# Fitting a helical minibinder to a GIY-YIG protein

A phenylalanine sits on a helix of the target, a bacterial GIY-YIG domain-containing protein, offering an aromatic ring among tyrosines, lysines and arginines. A 79-residue minibinder cradles that ring between its first two helices. All structures and binding changes described here are computational predictions, not experimental observations.

Target sequence: MHKQPAVYILASKRNGTLYVGVTSDLPKRVWEHKNNLVEGFTKRYRIHILVWYELHNNMESAILREKRIKGWKRSWKLRLIESINRDWQDLYHSIVWLDSGFRPLASA

Starting binder: SIKALKKEFKSVSEKLAKGIDQLEEKGVDMDIVQDFADKIMDLEDQFKAAVDAGDEAAMADLISQQEEVLAEIEAELAQ

The predicted pose of the binder on its target:
């Protein structure tokens, strides 16, 4: 199962500019961002670090969640990120390894 | 034309991105920077939808809105 709806947050850097998005294929979508394949502001400003995500069972649920989070104050988005990712680590390597089955035994 | 409007939107988008970079370089409060970035990205989403709908009037209006945001960024930089 390579494709599952997800809501995600990208950052330009720790405490940087944030982008909230939704996708049916998170590993592919983040890869596209990192390789400058998504036209727009995120490409120009290099908003490419995956700092938070949430998997959903269907796109409708993911879209509703994404719309809600987009409307939040920046401070609420920061709190959400730091609730699971205190150090603003790039979570991209985690989702690629999970998809490929090469997950490390001890994850951070 | 749709092609000309797409080119114009892209041109203003590049200026907006440079403006955001300048605000960050000056150390402007990230709440302010994020608000501008959110407006820019929201206008991009609307423009994509207007292109898909072939709605040239909406496309032109969104470019005008981009220019308003650019003016606001320039005003912030001038402080």
């Amino acid at each position: 199962m390579h494709k599952q709806p997800a809501v995600y947050i990208l950052a330009s850097k720790r405490n940087g500019t944030l982008y909230v998005g939704v996708t049916s294929d998170l590993p592919k979508r983040v890869w596209e961002h990192k390789n400058n394949l998504v036209e727009g502001f995120t490409k120009r400003y290099r908003i490419h670090i995956l700092v938070w995500y949430e998997l959903h069972n269907n796109m409708e649920s993911a879209i509703l969640r994404e719309k809600r989070i987009k409307g939040w104050k920046r401070s609420w988005k920061l709190r959400l990120i730091e609730s699971i990712n205190r150090d603003w680590q790039d979570l991209y390597h985690s989702i690629v390894w999970l998809d490929s089955g090469f997950r490390p035994l001890a994850s951070a | 034309s749709i092609k000309a409007l797409k080119k114009e939107f892209k041109s203003v988008s590049e200026k907006l991105a440079k403006g955001i970079d300048q605000l960050e370089e000056k150390g402007v409060d990230m709440d302010i920077v994020q608000d501008f970035a959110d407006k820019i990205m929201d206008l991009e989403d609307q423009f994509k939808a207007a292109v898909d709908a072939g709605d040239e009037a909406a496309m032109a209006d969104l470019i005008s809105q981009q220019e308003e945001v650019l003016a606001e960024i320039e005003a912030e930089l001038a402080q």

Each design mutates the incumbent, the best binder so far, and is compared with it.

## 1. p.Glu14Gln

Glu14, on binder helix 1, only grazes the target's Arg44. Swapping it for glutamine is predicted to be harmless, and the incumbent stays. Gln14 rests more fully against the arginine, with no evident benefit.

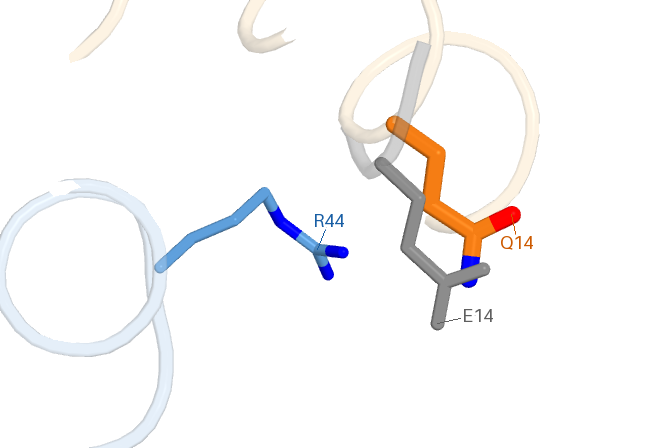
The p.Glu14Gln mutation beside target Arg44, with the old side chain gray, the new one orange and the target blue. Only one of the repeated predictions is pictured each time, with dashes for its possible hydrogen bonds; the discussion ignores those that don't recur across predictions.

## 2. p.Glu14Tyr/p.Gln34Leu

Binder Glu14 skims target Arg44, while Gln34 on helix 2 lies against target Leu18 and Arg74, hydrogen-bonding to the arginine and the leucine's backbone. Computed binding goes down sharply. No reliable bound arrangement emerges. Leucine's side chain cannot make those bonds, a plausible cause, though the tyrosine may contribute.

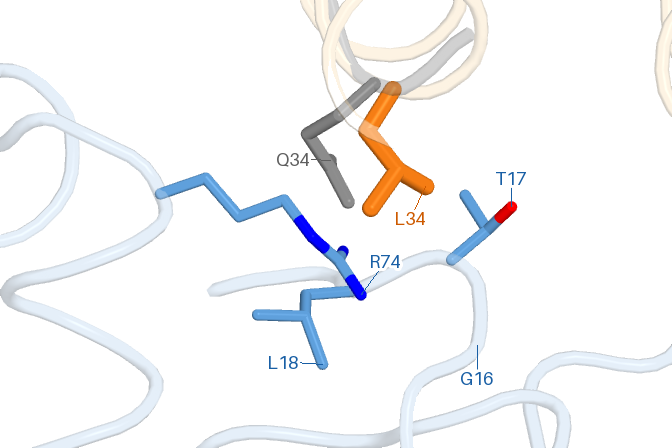
The p.Gln34Leu mutation, laid onto the incumbent's pose, near target Leu18 and Arg74.

## 3. p.Gln34Phe/p.Glu44Ile

Binder Gln34 links target Leu18 and Arg74. Farther along helix 2, Glu44 meets target Gly40 and the central Phe41, hydrogen-bonding to the latter's backbone. The pair of mutations is predicted to be very harmful, leaving the binder's placement uncertain. Both remove hydrogen-bonding groups, so either could be responsible.

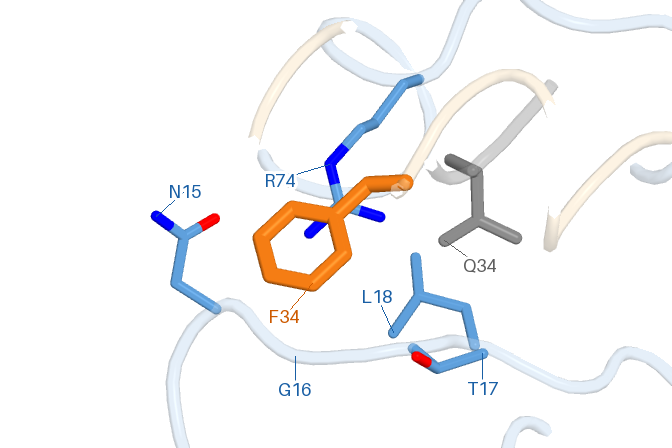
The p.Gln34Phe mutation with target Gly16, Leu18 and Arg74.

## 4. p.Met30Gln

Met30, on binder helix 2, leans on target Gly16 and Arg74. With glutamine, computed binding holds steady, and the mutation is not kept. Gln30 retains only the arginine contact, suggesting that the glycine contact is dispensable.

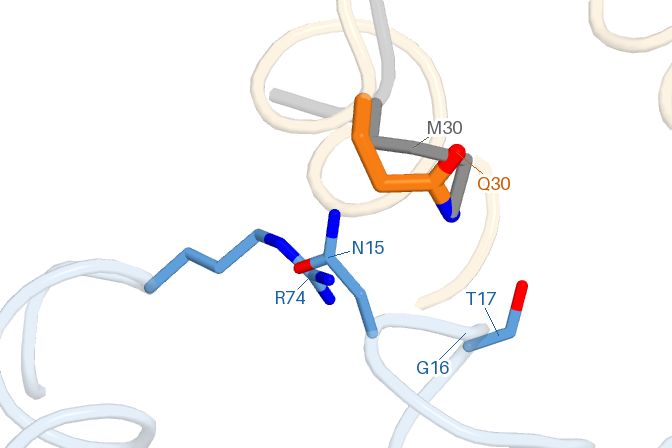
The p.Met30Gln mutation with target Gly16 and Arg74.

## 5. p.Glu14Ala

Alanine trims away most of binder Glu14, which brushes target Arg44. This is predicted to be harmless, and the incumbent stands. Ala14 makes similarly faint contact, so the negative charge here probably contributes little.

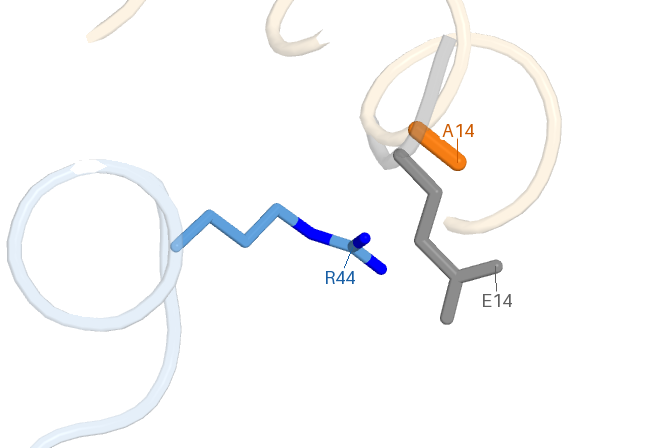
The p.Glu14Ala mutation beside target Arg44.

## 6. p.Gln34Asn

Asparagine keeps the amide that binder Gln34 presents to target Leu18 and Arg74, on a side chain one carbon shorter. Computed binding goes down. There is no dependable pose to inspect, but the amide may no longer reach its partners.

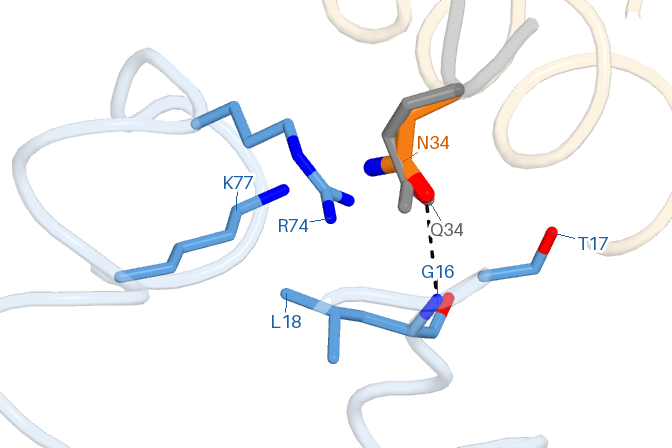
The p.Gln34Asn mutation with target Leu18, Arg74 and Lys77.

## 7. p.Met41Asn

The binder's Met41, on helix 2, nestles against the target's Tyr19 and Phe41. Asparagine here is predicted to be harmful. The binder cannot be placed with confidence; a short polar group is probably a poor match for those aromatic rings.

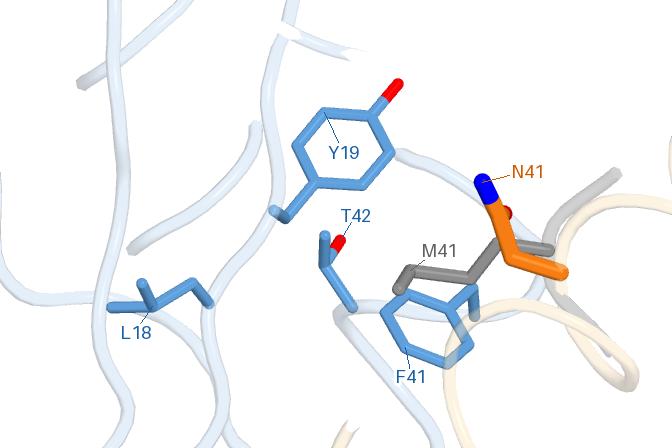
The p.Met41Asn mutation with target Tyr19 and Phe41.

## 8. p.Met41Ser

Serine now replaces the same binder methionine beside target Tyr19 and Phe41. Computed binding goes down, and the pose is again uncertain. Like asparagine, serine likely lacks the length and greasy surface to cover the rings.

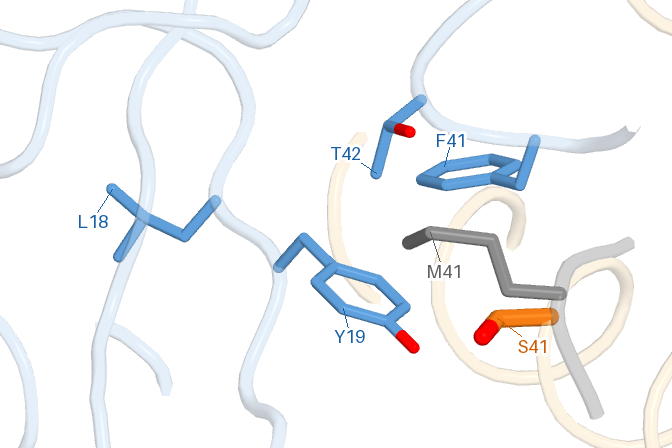
The p.Met41Ser mutation with target Tyr19 and Phe41.

## 9. p.Glu44Arg

This mutation reverses the charge of binder Glu44, which touches target Gly40 and bonds to the Phe41 backbone. It is predicted to be severely harmful, and no trustworthy complex results. Glutamate can accept a hydrogen bond from a backbone NH, whereas arginine's side chain cannot. Repulsion from the target's own Arg44 may add to the cost.

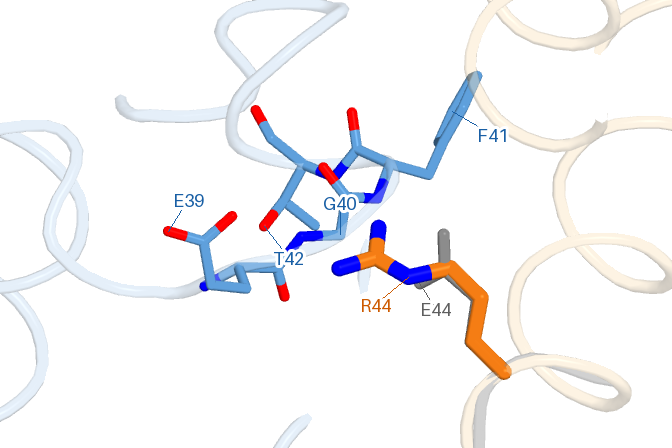
The p.Glu44Arg mutation, laid onto the incumbent's pose, near target Gly40 and Phe41.

## 10. p.Met30Trp

Tryptophan takes the place of binder Met30 against target Gly16 and Arg74. Computed binding goes down, with no clear docking arrangement. Since flexible glutamine is tolerated here, the rigid double ring may simply be too bulky.

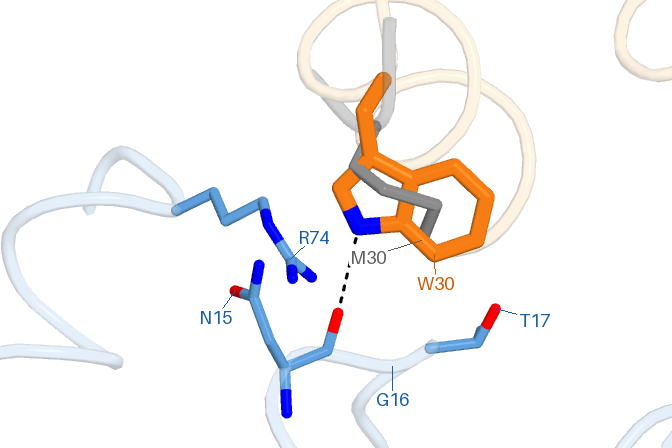
The p.Met30Trp mutation with target Gly16 and Arg74.

## 11. p.Asp21Arg

Asp21, on binder helix 1, rests against target Tyr45. With arginine, computed binding goes up substantially, and this design becomes the incumbent. Yet Arg21 only brushes target Arg44 and Tyr45, so the contacts do not explain the gain. One possibility is that arginine favors a helix more than aspartate does.

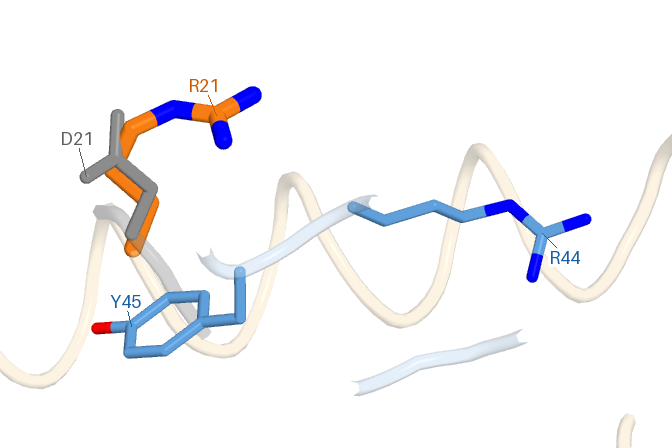
The p.Asp21Arg mutation with target Arg44 and Tyr45.

## 12. p.Ile20Leu

Next door, binder Ile20 contacts target Phe41 and Tyr45. Its isomer leucine is predicted to be helpful and is carried forward. Leu20 touches the same rings, and the backbones of binder residues 20 and 21 now hydrogen-bond to Tyr45. Moving the side chain's branch outward may let the tyrosine settle closer to the helix.

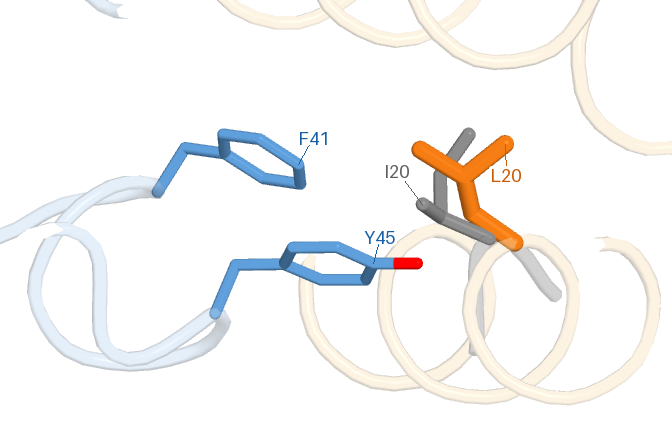
The p.Ile20Leu mutation with target Phe41 and Tyr45.

## 13. p.Asp31Trp/p.Glu44Ser

On binder helix 2, Asp31 scarcely reaches target Arg74, while Glu44 holds target Gly40 and Phe41 and, in this incumbent, forms a salt bridge with target Arg44. Computed binding goes down steeply, and no convincing pose remains. Losing the glutamate would fit design 9, but the tryptophan's share is unknown.

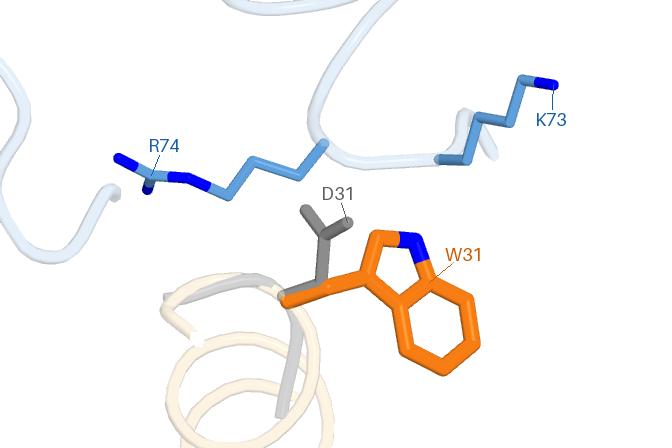
The p.Asp31Trp mutation, laid onto the incumbent's pose, near target Lys73 and Arg74.

## 14. p.Arg21Val

Binder Arg21 now hydrogen-bonds to the backbone of target Arg44 and lies along target Tyr45, bonding to it through its own backbone. Valine is predicted to be harmful. Val21 still touches the tyrosine but loses the hydrogen bonds, although binder Glu24 gains contacts with target Thr17 and Tyr45. Branching close to the backbone may spoil the fit.

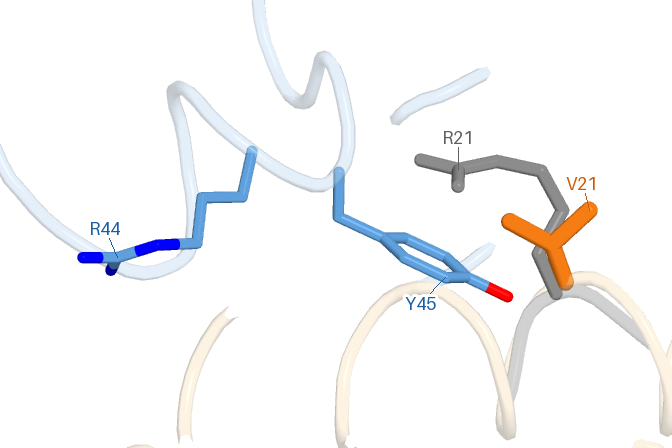
The p.Arg21Val mutation with target Arg44 and Tyr45.

## 15. p.Arg21Phe

An aromatic ring replaces binder Arg21 beside target Arg44 and Tyr45. Computed binding is essentially unchanged, so arginine stays. Phe21 keeps the packing and backbone bond with Tyr45 but not the bond to Arg44, suggesting that fit against the tyrosine matters more than positive charge.

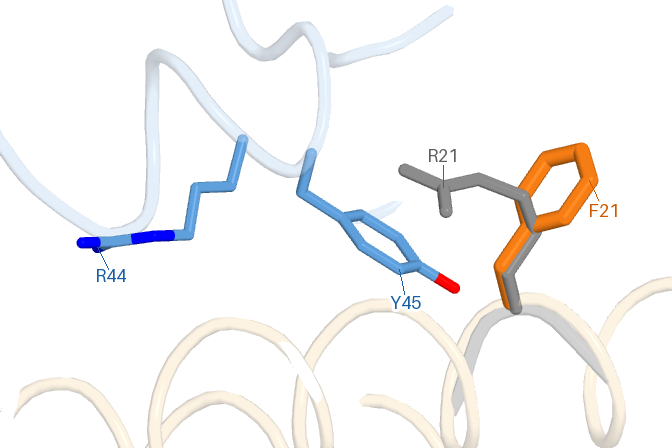
The p.Arg21Phe mutation with target Arg44 and Tyr45.

## 16. p.Ser13Gly/p.Asp45Glu

Ser13 on binder helix 1 lightly touches target Arg44, and Asp45 on helix 2 forms a salt bridge with target Lys70. Together the mutations are predicted to be helpful, and both join the incumbent. Gly13 and Glu45 keep those contacts, while binder Glu14 settles against Arg44. Glutamate's longer reach may improve the salt bridge, but neither mutation is tested alone.

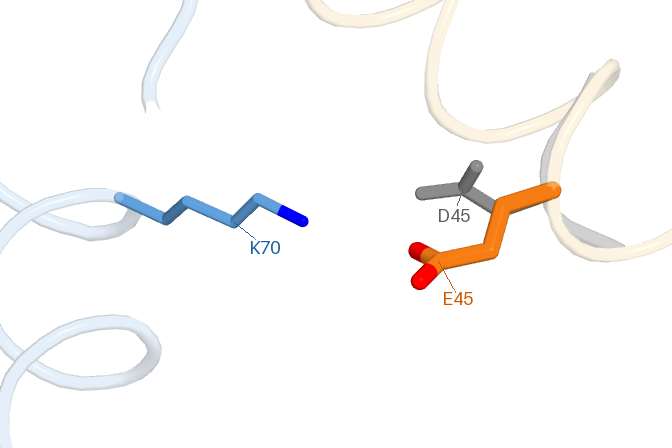
The p.Asp45Glu mutation beside target Lys70.

## 17. p.Arg21Ile/p.Glu44Leu

Binder Arg21 engages target Arg44 and Tyr45, and binder Glu44 engages target Gly40 and Phe41. With both made hydrophobic, computed binding goes down. Ile21 touches the same partners without hydrogen bonds, and Leu44 merely grazes target Thr42. Neighboring contacts shift, and binder Leu20 loses its backbone bond to Tyr45. The lost hydrogen bonds probably outweigh the new packing, though the mutations' effects cannot be separated.

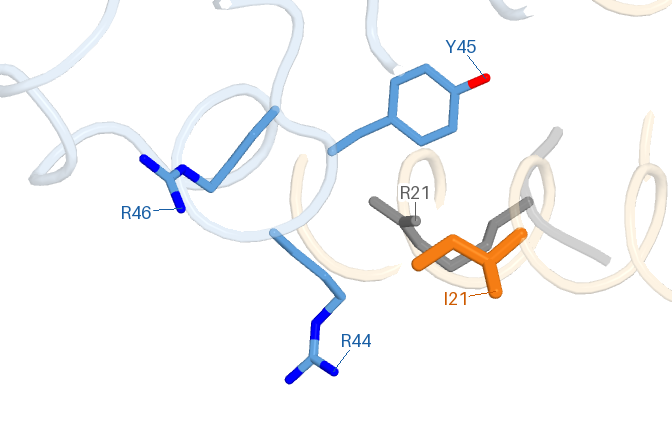
The p.Arg21Ile mutation with target Arg44, Tyr45 and Arg46.

## What this target wants from a binder

The best of the series is design 16, which carries p.Ser13Gly/p.Ile20Leu/p.Asp21Arg/p.Asp45Glu and has far better predicted binding than the start.

Final binder: SIKALKKEFKSVGEKLAKGLRQLEEKGVDMDIVQDFADKIMDLEEQFKAAVDAGDEAAMADLISQQEEVLAEIEAELAQ

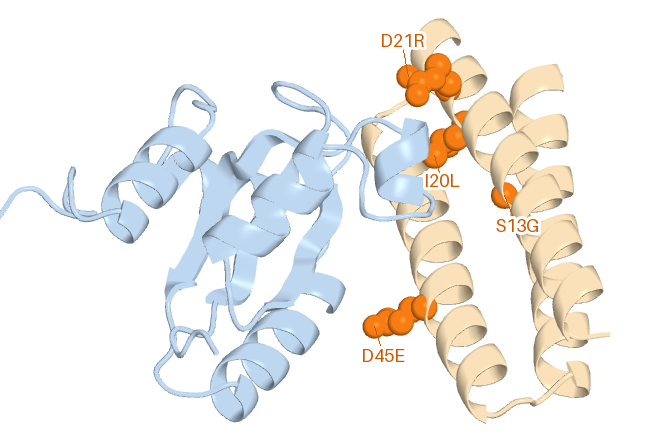
The whole final complex, with the target pale blue, the binder pale orange and side chains that differ from the start as orange spheres.

The predictions favor a hydrophobic cradle for target Phe41, formed by binder Ala17, Leu20, Ala37, Ile40 and Met41. Beside target Tyr45, they prefer leucine at binder position 20 and arginine or phenylalanine at 21.

Around that core, they favor polar side chains long enough to reach the target's backbone: binder Gln34 for target Leu18, and binder Glu44 for target Phe41. The binder's Glu24, Asp38 and Glu45 pair with target Lys13, Lys77 and Lys70, respectively, though no design tests removing those charges. Binder position 14 tolerates glutamine or alanine, and position 30 tolerates glutamine.

In the binder, the predictions argue against small polar residues at 41, a bulky ring at 30, aspartate or valine at 21, and any replacement that shortens Gln34 or gives up the hydrogen bonding of Gln34 or Glu44.